# Designing a minibinder against a DUF2470 domain-containing protein

The target is a DUF2470 domain-containing protein from Cyanophyceae.

Target sequence: MSEPFSTEISQRICAHMNQDHTDAIALYAKTFGGAPEVTVAEMVSIDAQGMNLMTELKGAVVPLRINFDHVLKDAEDAHHTLIAMLKQAQTQLR

Starting minibinder: MKKKYTKEELRAIEKERRELSKELKKAFKKYKKARAAGDGKAAKKLKKKVRKAIKKVRKFEAKYPDADFTEDNDKFDIDYIEVVLEND

The predicted pose of the binder on its target:
């Protein structure tokens, strides 16, 4: 069940990530979405269980689902989880 | 003692934080550009500037621990930048 995650929180997170952190979204897609050749990705939605991305892969638009390793409690948990996933992605790709 | 700020004090605190965050983002953008160009010397110099800018933001935030800063995207951005710098 989605705990305190509201549609407004999801939209705010996606807007911010798409505006300022598209490189992180691409890394998530490469590392956790099985899309190593992706160059552009956007975050379509985020919920307590994961995030839905839209990627450009081999000239096609491909949706991807990435699940978190836990159920998010709130926006603060989403913040820490996205940062932790970024750390992991950078380590795995290097 | 309760640390309460007037409306004008909060506005000034928010303005200064916004300016510090703007300078951080500017420095980080230059750093990323230098990295993408393969200019390791410029990137190393700019990395130091970005770290200094992060310190300024964090020092400013520590100065006003009771200011009502809504959870916002700026806190995410600082953590994001730090992760990028630490894994270079």
């Amino acid at each position: 069940m989605s705990e305190p995650f509201s549609t407004e929180i999801s939209q705010r997170i996606c807007a911010h990530m798409n505006q300022d952190h598209t490189d992180a979204i691409a890394l998530y897609a490469k590392t956790f979405g099985g899309a190593p050749e992706v160059t552009v990705a956007e975050m379509v939605s985020i919920d307590a269980q994961g995030m839905n991305l839209m990627t450009e892969l081999k000239g096609a638009v491909v949706p991807l689902r990435i699940n978190f390793d836990h159920v998010l409690k709130d926006a603060e948990d989403a913040h820490h989880t996205l940062i932790a996933m970024l750390k992991q992605a950078q380590t795995q790709l290097r | 003692m309760k640390k309460k700020y007037t409306k004008e004090e909060l506005r000034a605190i928010e303005k200064e934080r916004r300016e510090l965050s703007k300078e951080l983002k500017k420095a980080f953008k230059k750093y990323k550009k230098a990295r993408a160009a393969g200019d390791g010397k410029a990137a190393k110099k700019l990395k130091k500037k970005v770290r200094k800018a992060i310190k300024k933001v964090r020092k400013f935030e520590a100065k006003y621990p009771d200011a009502d800063f809504t959870e916002d995207n700026d806190k995410f951005d600082i953590d994001y930048i730090e992760v990028v710098l630490e894994n270079d």

All structures and binding outcomes here come from a prediction model, and none has been measured experimentally.

## 1. Positions 83 and 87

What happens when the binder's third helix takes V to F at position 83 and N to W at position 87? The mutant scores far below the parent sequence, here the starting design. Binder V83 lies against target L86 and K87, while binder N87 hydrogen-bonds to target Q90. The rings may be too bulky, but the model cannot place this mutant reliably.

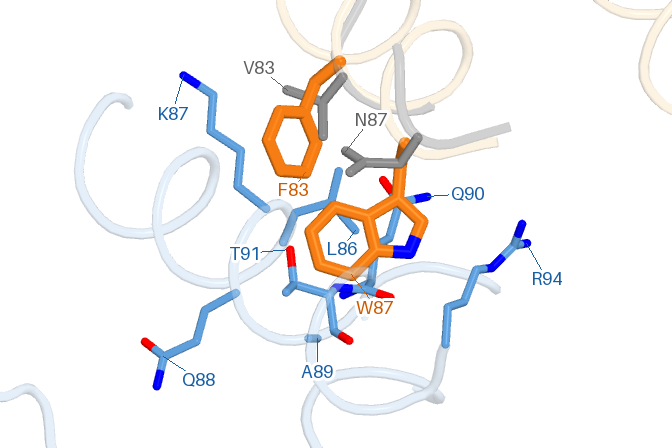
V83F and N87W laid onto the parent's pose near target L86, K87 and Q90, with old side chains gray, new ones orange and target residues blue. These views use one predicted model apiece and draw its polar contacts as dashes; the discussion ignores those that don't recur across predictions.

## 2. Positions 58 and 73

How does the binder respond to R to K at position 58 and N to D at position 73? It ranks about the same, so the parent sequence stays. Position 58, in the second helix, has no lasting target contact either way. In the third helix, D73 has nearly the shape of N73 and likewise rests against target H16.

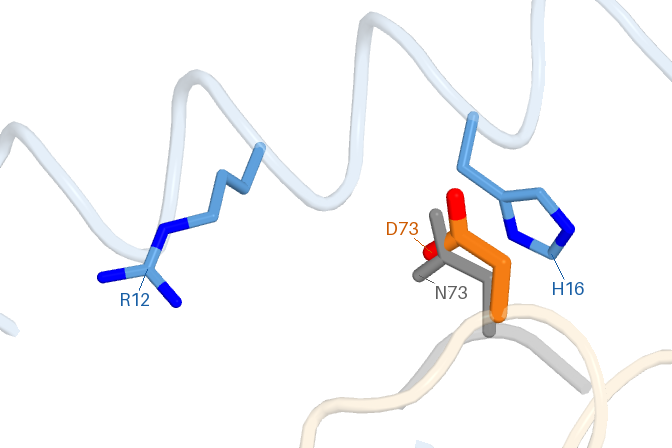
N73D beside target R12 and H16.

## 3. Positions 75 and 80

What about K to F at position 75 with Y to H at position 80, both in the third helix? This pair is predicted to weaken binding greatly. In the parent sequence, K75 touches target H79, and Y80 lies against target H21, D23 and L86, hydrogen-bonding to D23. Histidine may lack that reach, though with no dependable structure neither mutation can be singled out.

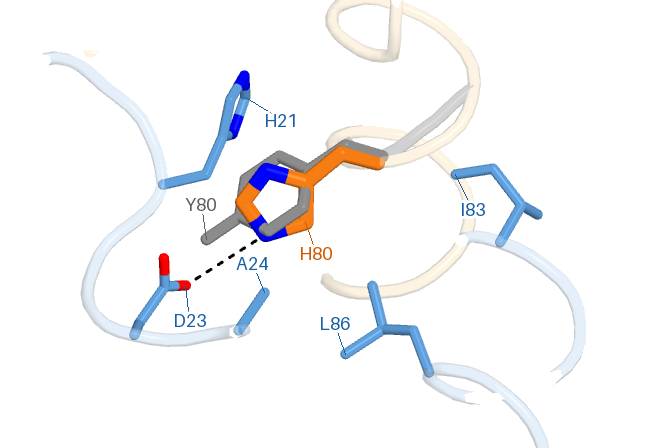
Y80H near target H21, D23 and L86.

## 4. Positions 35 and 83

What follows from R to E at position 35 and V to S at position 83? The mutant scores level with the parent sequence and is not kept. Position 35, in the first helix, makes no steady target contact. Binder S83 loses valine's contact with target L86, keeps K87 and hydrogen-bonds to Q90, plausibly an even trade.

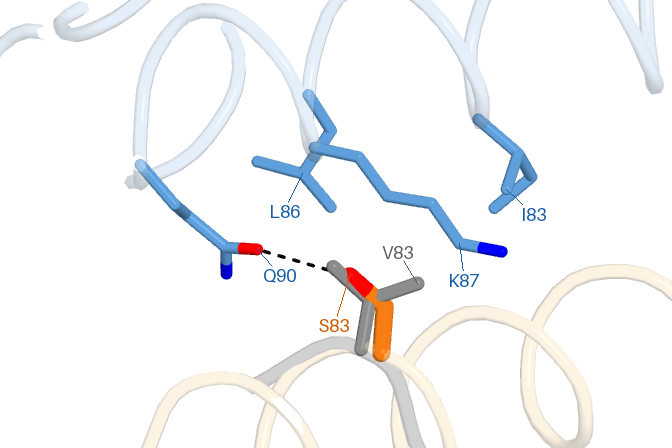
V83S near target L86, K87 and Q90.

## 5. Positions 71 and 75

What do E to G at position 71 and K to S at position 75 do? The modelled interaction gets stronger, and this mutant becomes the parent sequence. Binder E71, in the loop before the third helix, had no stable target contact. Now the G71 backbone and binder N73 both hydrogen-bond to target R12, while S75 only grazes target H79. Glycine's flexibility may let the loop settle against R12, although either mutation could be responsible.

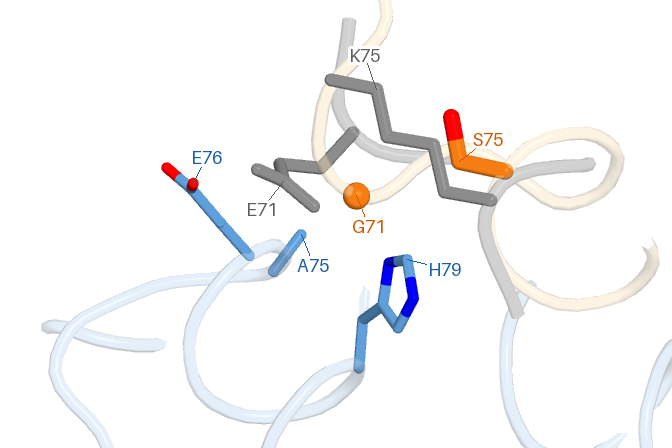
E71G and K75S near target A75, E76 and H79, with the old binder laid onto the new pose.

## 6. Positions 73 and 79

Where do N to Q at position 73 and D to A at position 79 leave the binder? It ranks worse than the parent sequence. Binder Q73 still touches target H16 but loses the hydrogen bond to R12. Binder A79 stays against target I83 but cannot hydrogen-bond to H79 as aspartate did. The G71 backbone also switches from target R12 to H79, so the cost may come from several disturbed polar contacts.

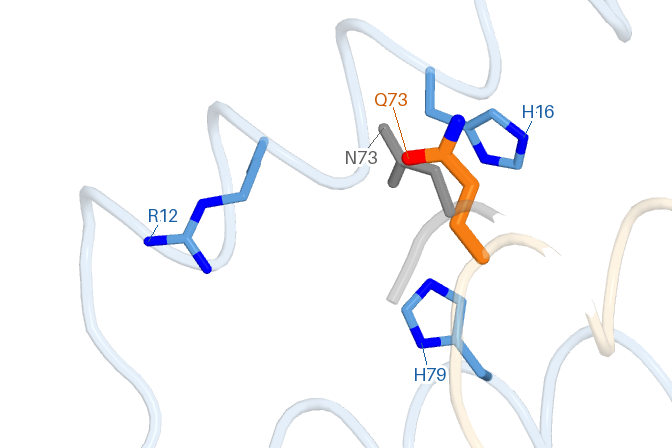
N73Q with target R12, H16 and H79.

## 7. Positions 77 and 87

How does the third helix take D to N at position 77 and N to F at position 87? The mutant scores far below the parent sequence. Binder D77 hydrogen-bonds to target H16 and H21, whereas N77 holds only H21. Binder F87 touches target K87 as well as Q90, and the bond from binder N73 to target R12 disappears. Aspartate may suit the histidines despite the like charge of target D20, but the phenylalanine could also be at fault.

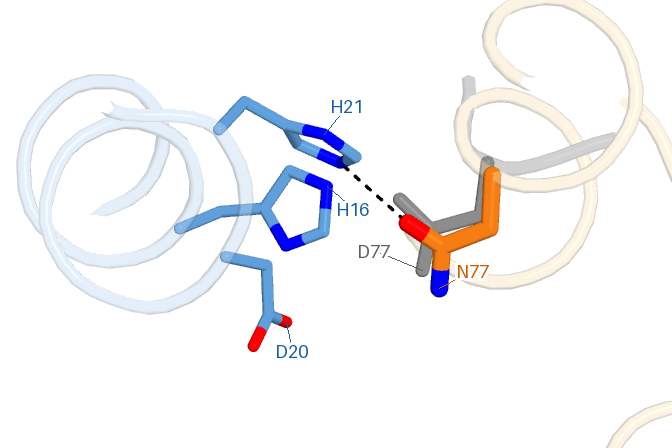
D77N among target H16, D20 and H21.

## 8. Position 73

What does N to L at position 73 do by itself? It is predicted to weaken binding. Binder L73 rests against target R12 and H16, but its nonpolar side chain cannot accept arginine's hydrogen bond. The G71 backbone loses R12 too, and binder F76 loses target H16. This suggests that a short polar residue here helps hold its neighbors in place.

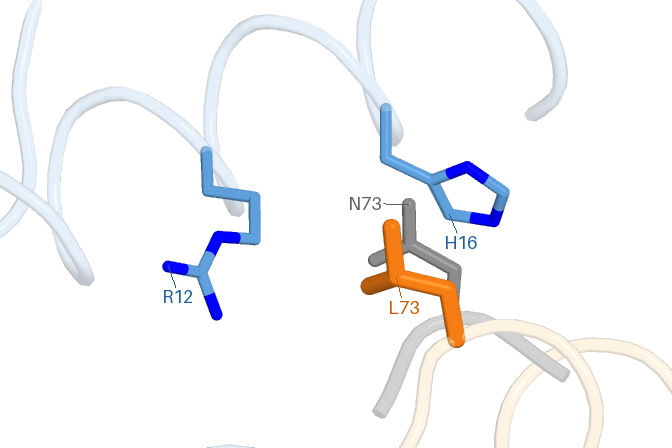
N73L beside target R12 and H16.

## 9. Position 80

And Y to N at position 80? The modelled interaction gets weaker. Binder N80 touches only target H21, giving up tyrosine's contact with L86 and its hydrogen bond to D23. A new bond from binder N73 to target H16 does not make up for it. Asparagine is probably too short to span this site.

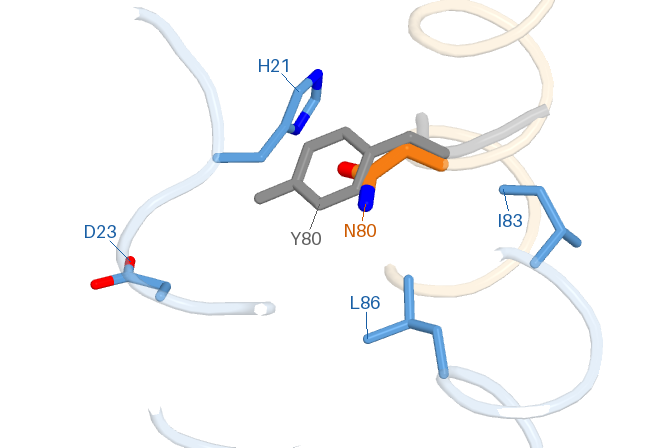
Y80N near target H21, D23 and L86.

## 10. Position 70

What comes of T to A at position 70, in the binder's loop? The mutant ranks better and takes over as the parent sequence. Both threonine and alanine sit against target E76, so the contacts do not explain the gain.

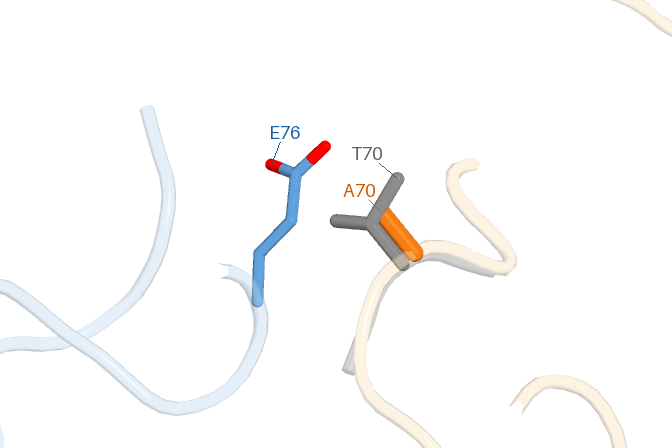
T70A next to target E76.

## 11. Positions 80 and 84

What if the third helix carries Y to K at position 80 and V to D at position 84? Predicted binding is essentially unchanged, and the parent sequence stands. Binder K80 still reaches target H21 and L86 and forms a salt bridge with D23, so a long, positive side chain seems able to stand in for tyrosine. Binder D84 hydrogen-bonds to target Q90, which valine only brushed, but also brings negative charge near D23.

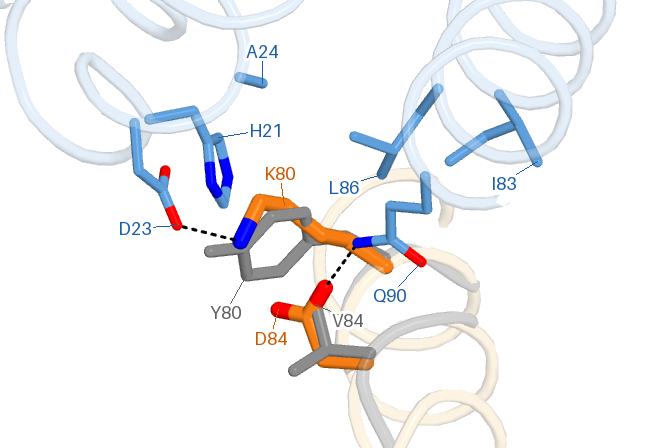
Y80K and V84D near target H21, D23, L86 and Q90.

## 12. Positions 70 and 76

How do A to E at position 70 and F to M at position 76 fare? Together they rank far worse than the parent sequence. Binder F76, in the third helix, nestles among target H16, M17, H21, H79, L82 and I83, and methionine keeps all but H21. Binder E70 puts a negative charge beside target E76, and binder G71 and N73 lose their bonds to target R12. Repulsion, the missing ring or both could explain the drop.

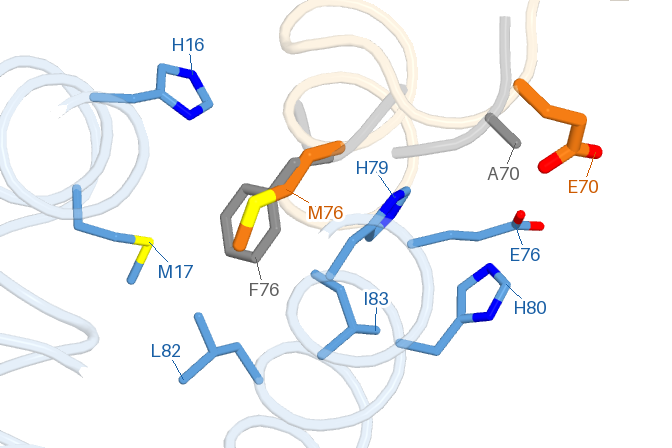
A70E and F76M near target H16, M17, E76, H79, L82 and I83.

## 13. Position 73

What does N to D at position 73 do alone, now that the binder engages target R12? The mutant scores on a par with the parent sequence, so N73 stays. Aspartate keeps the contacts with target R12 and H16 and turns the R12 hydrogen bond into a salt bridge. Either short polar side chain appears to serve.

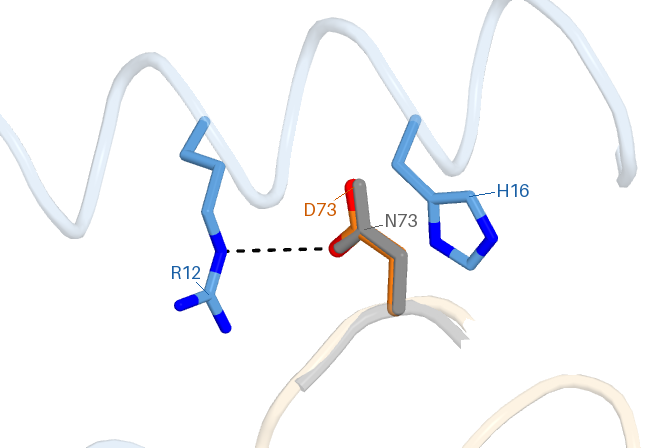
N73D with target R12 and H16.

## 14. Positions 14 and 68

What is the effect of E to F at position 14, in the first helix, and D to G at position 68, in the loop? The pair is predicted to strengthen binding, and both mutations enter the parent sequence. Neither position contacts the target consistently, before or after. The contacts therefore offer no explanation, and the effect may lie within the binder itself.

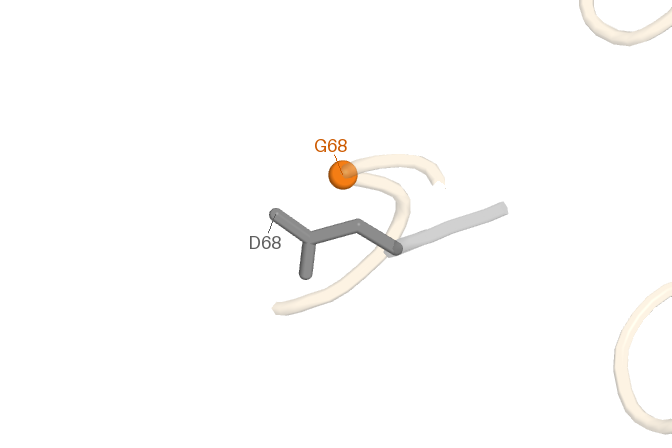
D68G, with no target residue close enough to be drawn.

## 15. Positions 8 and 32

What happens with E to K at position 8 and K to R at position 32, both in the first helix? The ranking hardly moves, and neither is kept. Position 8 has no regular target contact, and binder R32 only skims target D23, where lysine made no steady contact.

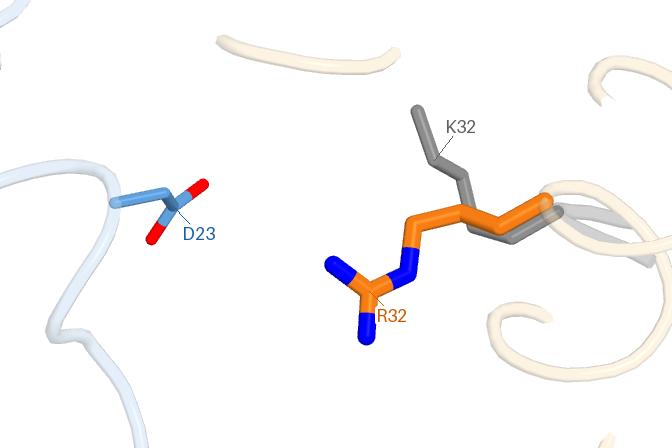
K32R near target D23.

## 16. Positions 32 and 42

What if K to R at position 32 comes with A to K at position 42, in the second helix? The modelled interaction is about as strong as before, leaving the parent sequence in place. Binder R32 now forms a salt bridge with target D23, while position 42 makes no steady contact. An extra charge pair evidently need not improve the prediction.

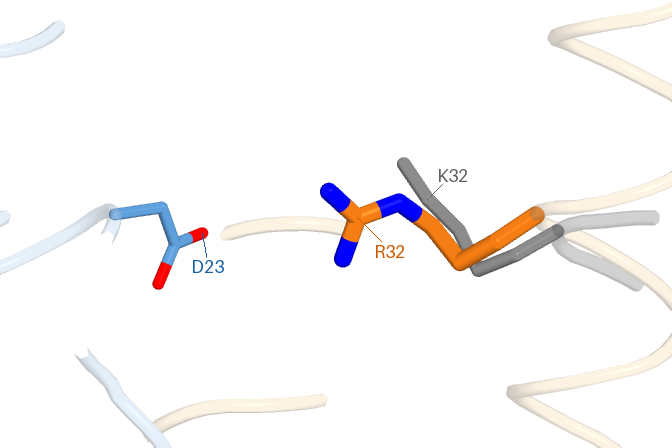
K32R and target D23.

## 17. Positions 2 and 72

How do the loop mutations K to P at position 2 and D to T at position 72 compare? The mutant scores much like the parent sequence and is set aside. Position 2 has no lasting target contact, and position 72 only brushes target R12 with either side chain, so the interface changes little.

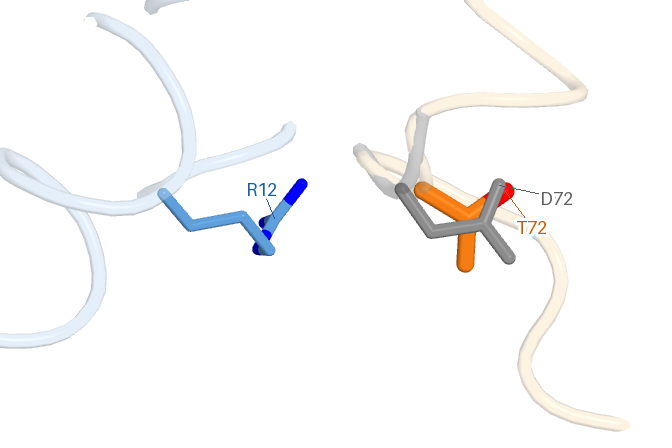
D72T near target R12.

## 18. Positions 75 and 76

What results from S to N at position 75 and F to I at position 76? The mutant ranks far worse and has no trustworthy bound structure. Binder S75 hardly touches target H79, whereas F76 fills the site around target M17, L82 and I83. Branched isoleucine may fit poorly in place of a flat ring, though N75 could contribute.

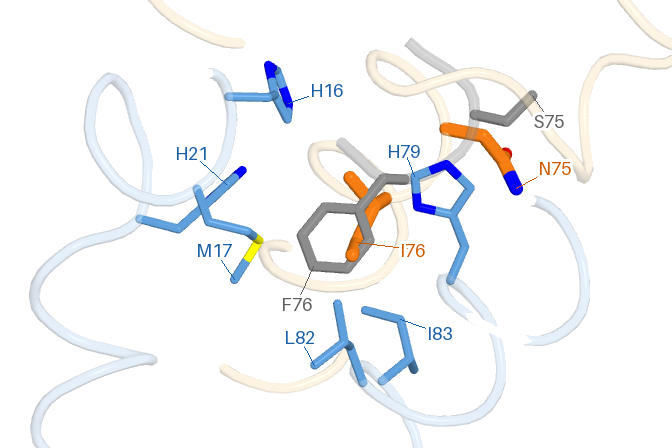
S75N and F76I near target H16, M17, H21, H79, L82 and I83.

## 19. Positions 71 and 76

What do G to S at position 71 and F to E at position 76 bring? The modelled interaction gets much weaker, and the binder shifts on the target. The binder's new glutamate touches only target H79, while S71 loses the backbone bond to target R12. Binder K25 and K32 gain salt bridges to target D20 and D23, but binder N73 and Y80 lose their hydrogen bonds. A charge is probably unwelcome in phenylalanine's partly hydrophobic site, and the loop may also miss glycine.

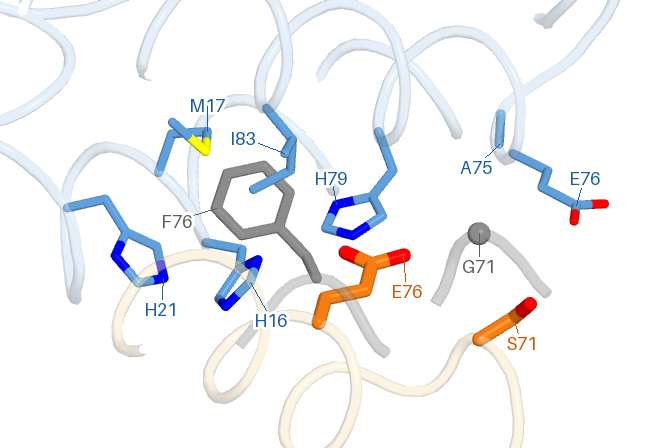
G71S and F76E near target H16, M17, H21, H79 and I83.

## What the predictions favor

The best design is mutant 14, which scores far above the start and has a confidently predicted interface. It carries E to F at position 14, D to G at 68, T to A at 70, E to G at 71 and K to S at 75.

Final sequence: MKKKYTKEELRAIFKERRELSKELKKAFKKYKKARAAGDGKAAKKLKKKVRKAIKKVRKFEAKYPDAGFAGDNDSFDIDYIEVVLEND

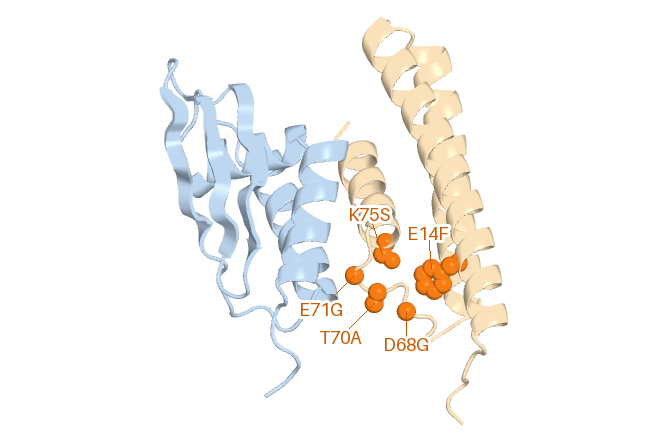
The final complex, with the target pale blue, the binder pale orange and side chains that differ from the start as orange spheres.

The binder's third helix and the preceding loop carry the interface. At its center, the predictions favor F76 among the target's histidines and hydrophobic M17, L82 and I83. Every mutant replacing it ranks far worse, although each has a second mutation. Binder D77 and D79 supply hydrogen bonds to the target's histidines and seem worth keeping. Position 80 appears to need a long side chain, Y or perhaps K, that reaches target L86 and bonds to D23.

Around the loop, the predictions favor small residues, A70 and G71, and a short polar N or D at position 73 to engage target R12. They argue against leucine at 73, asparagine at 80 and, less certainly, a negative charge facing target E76 or bulky rings at 83 and 87.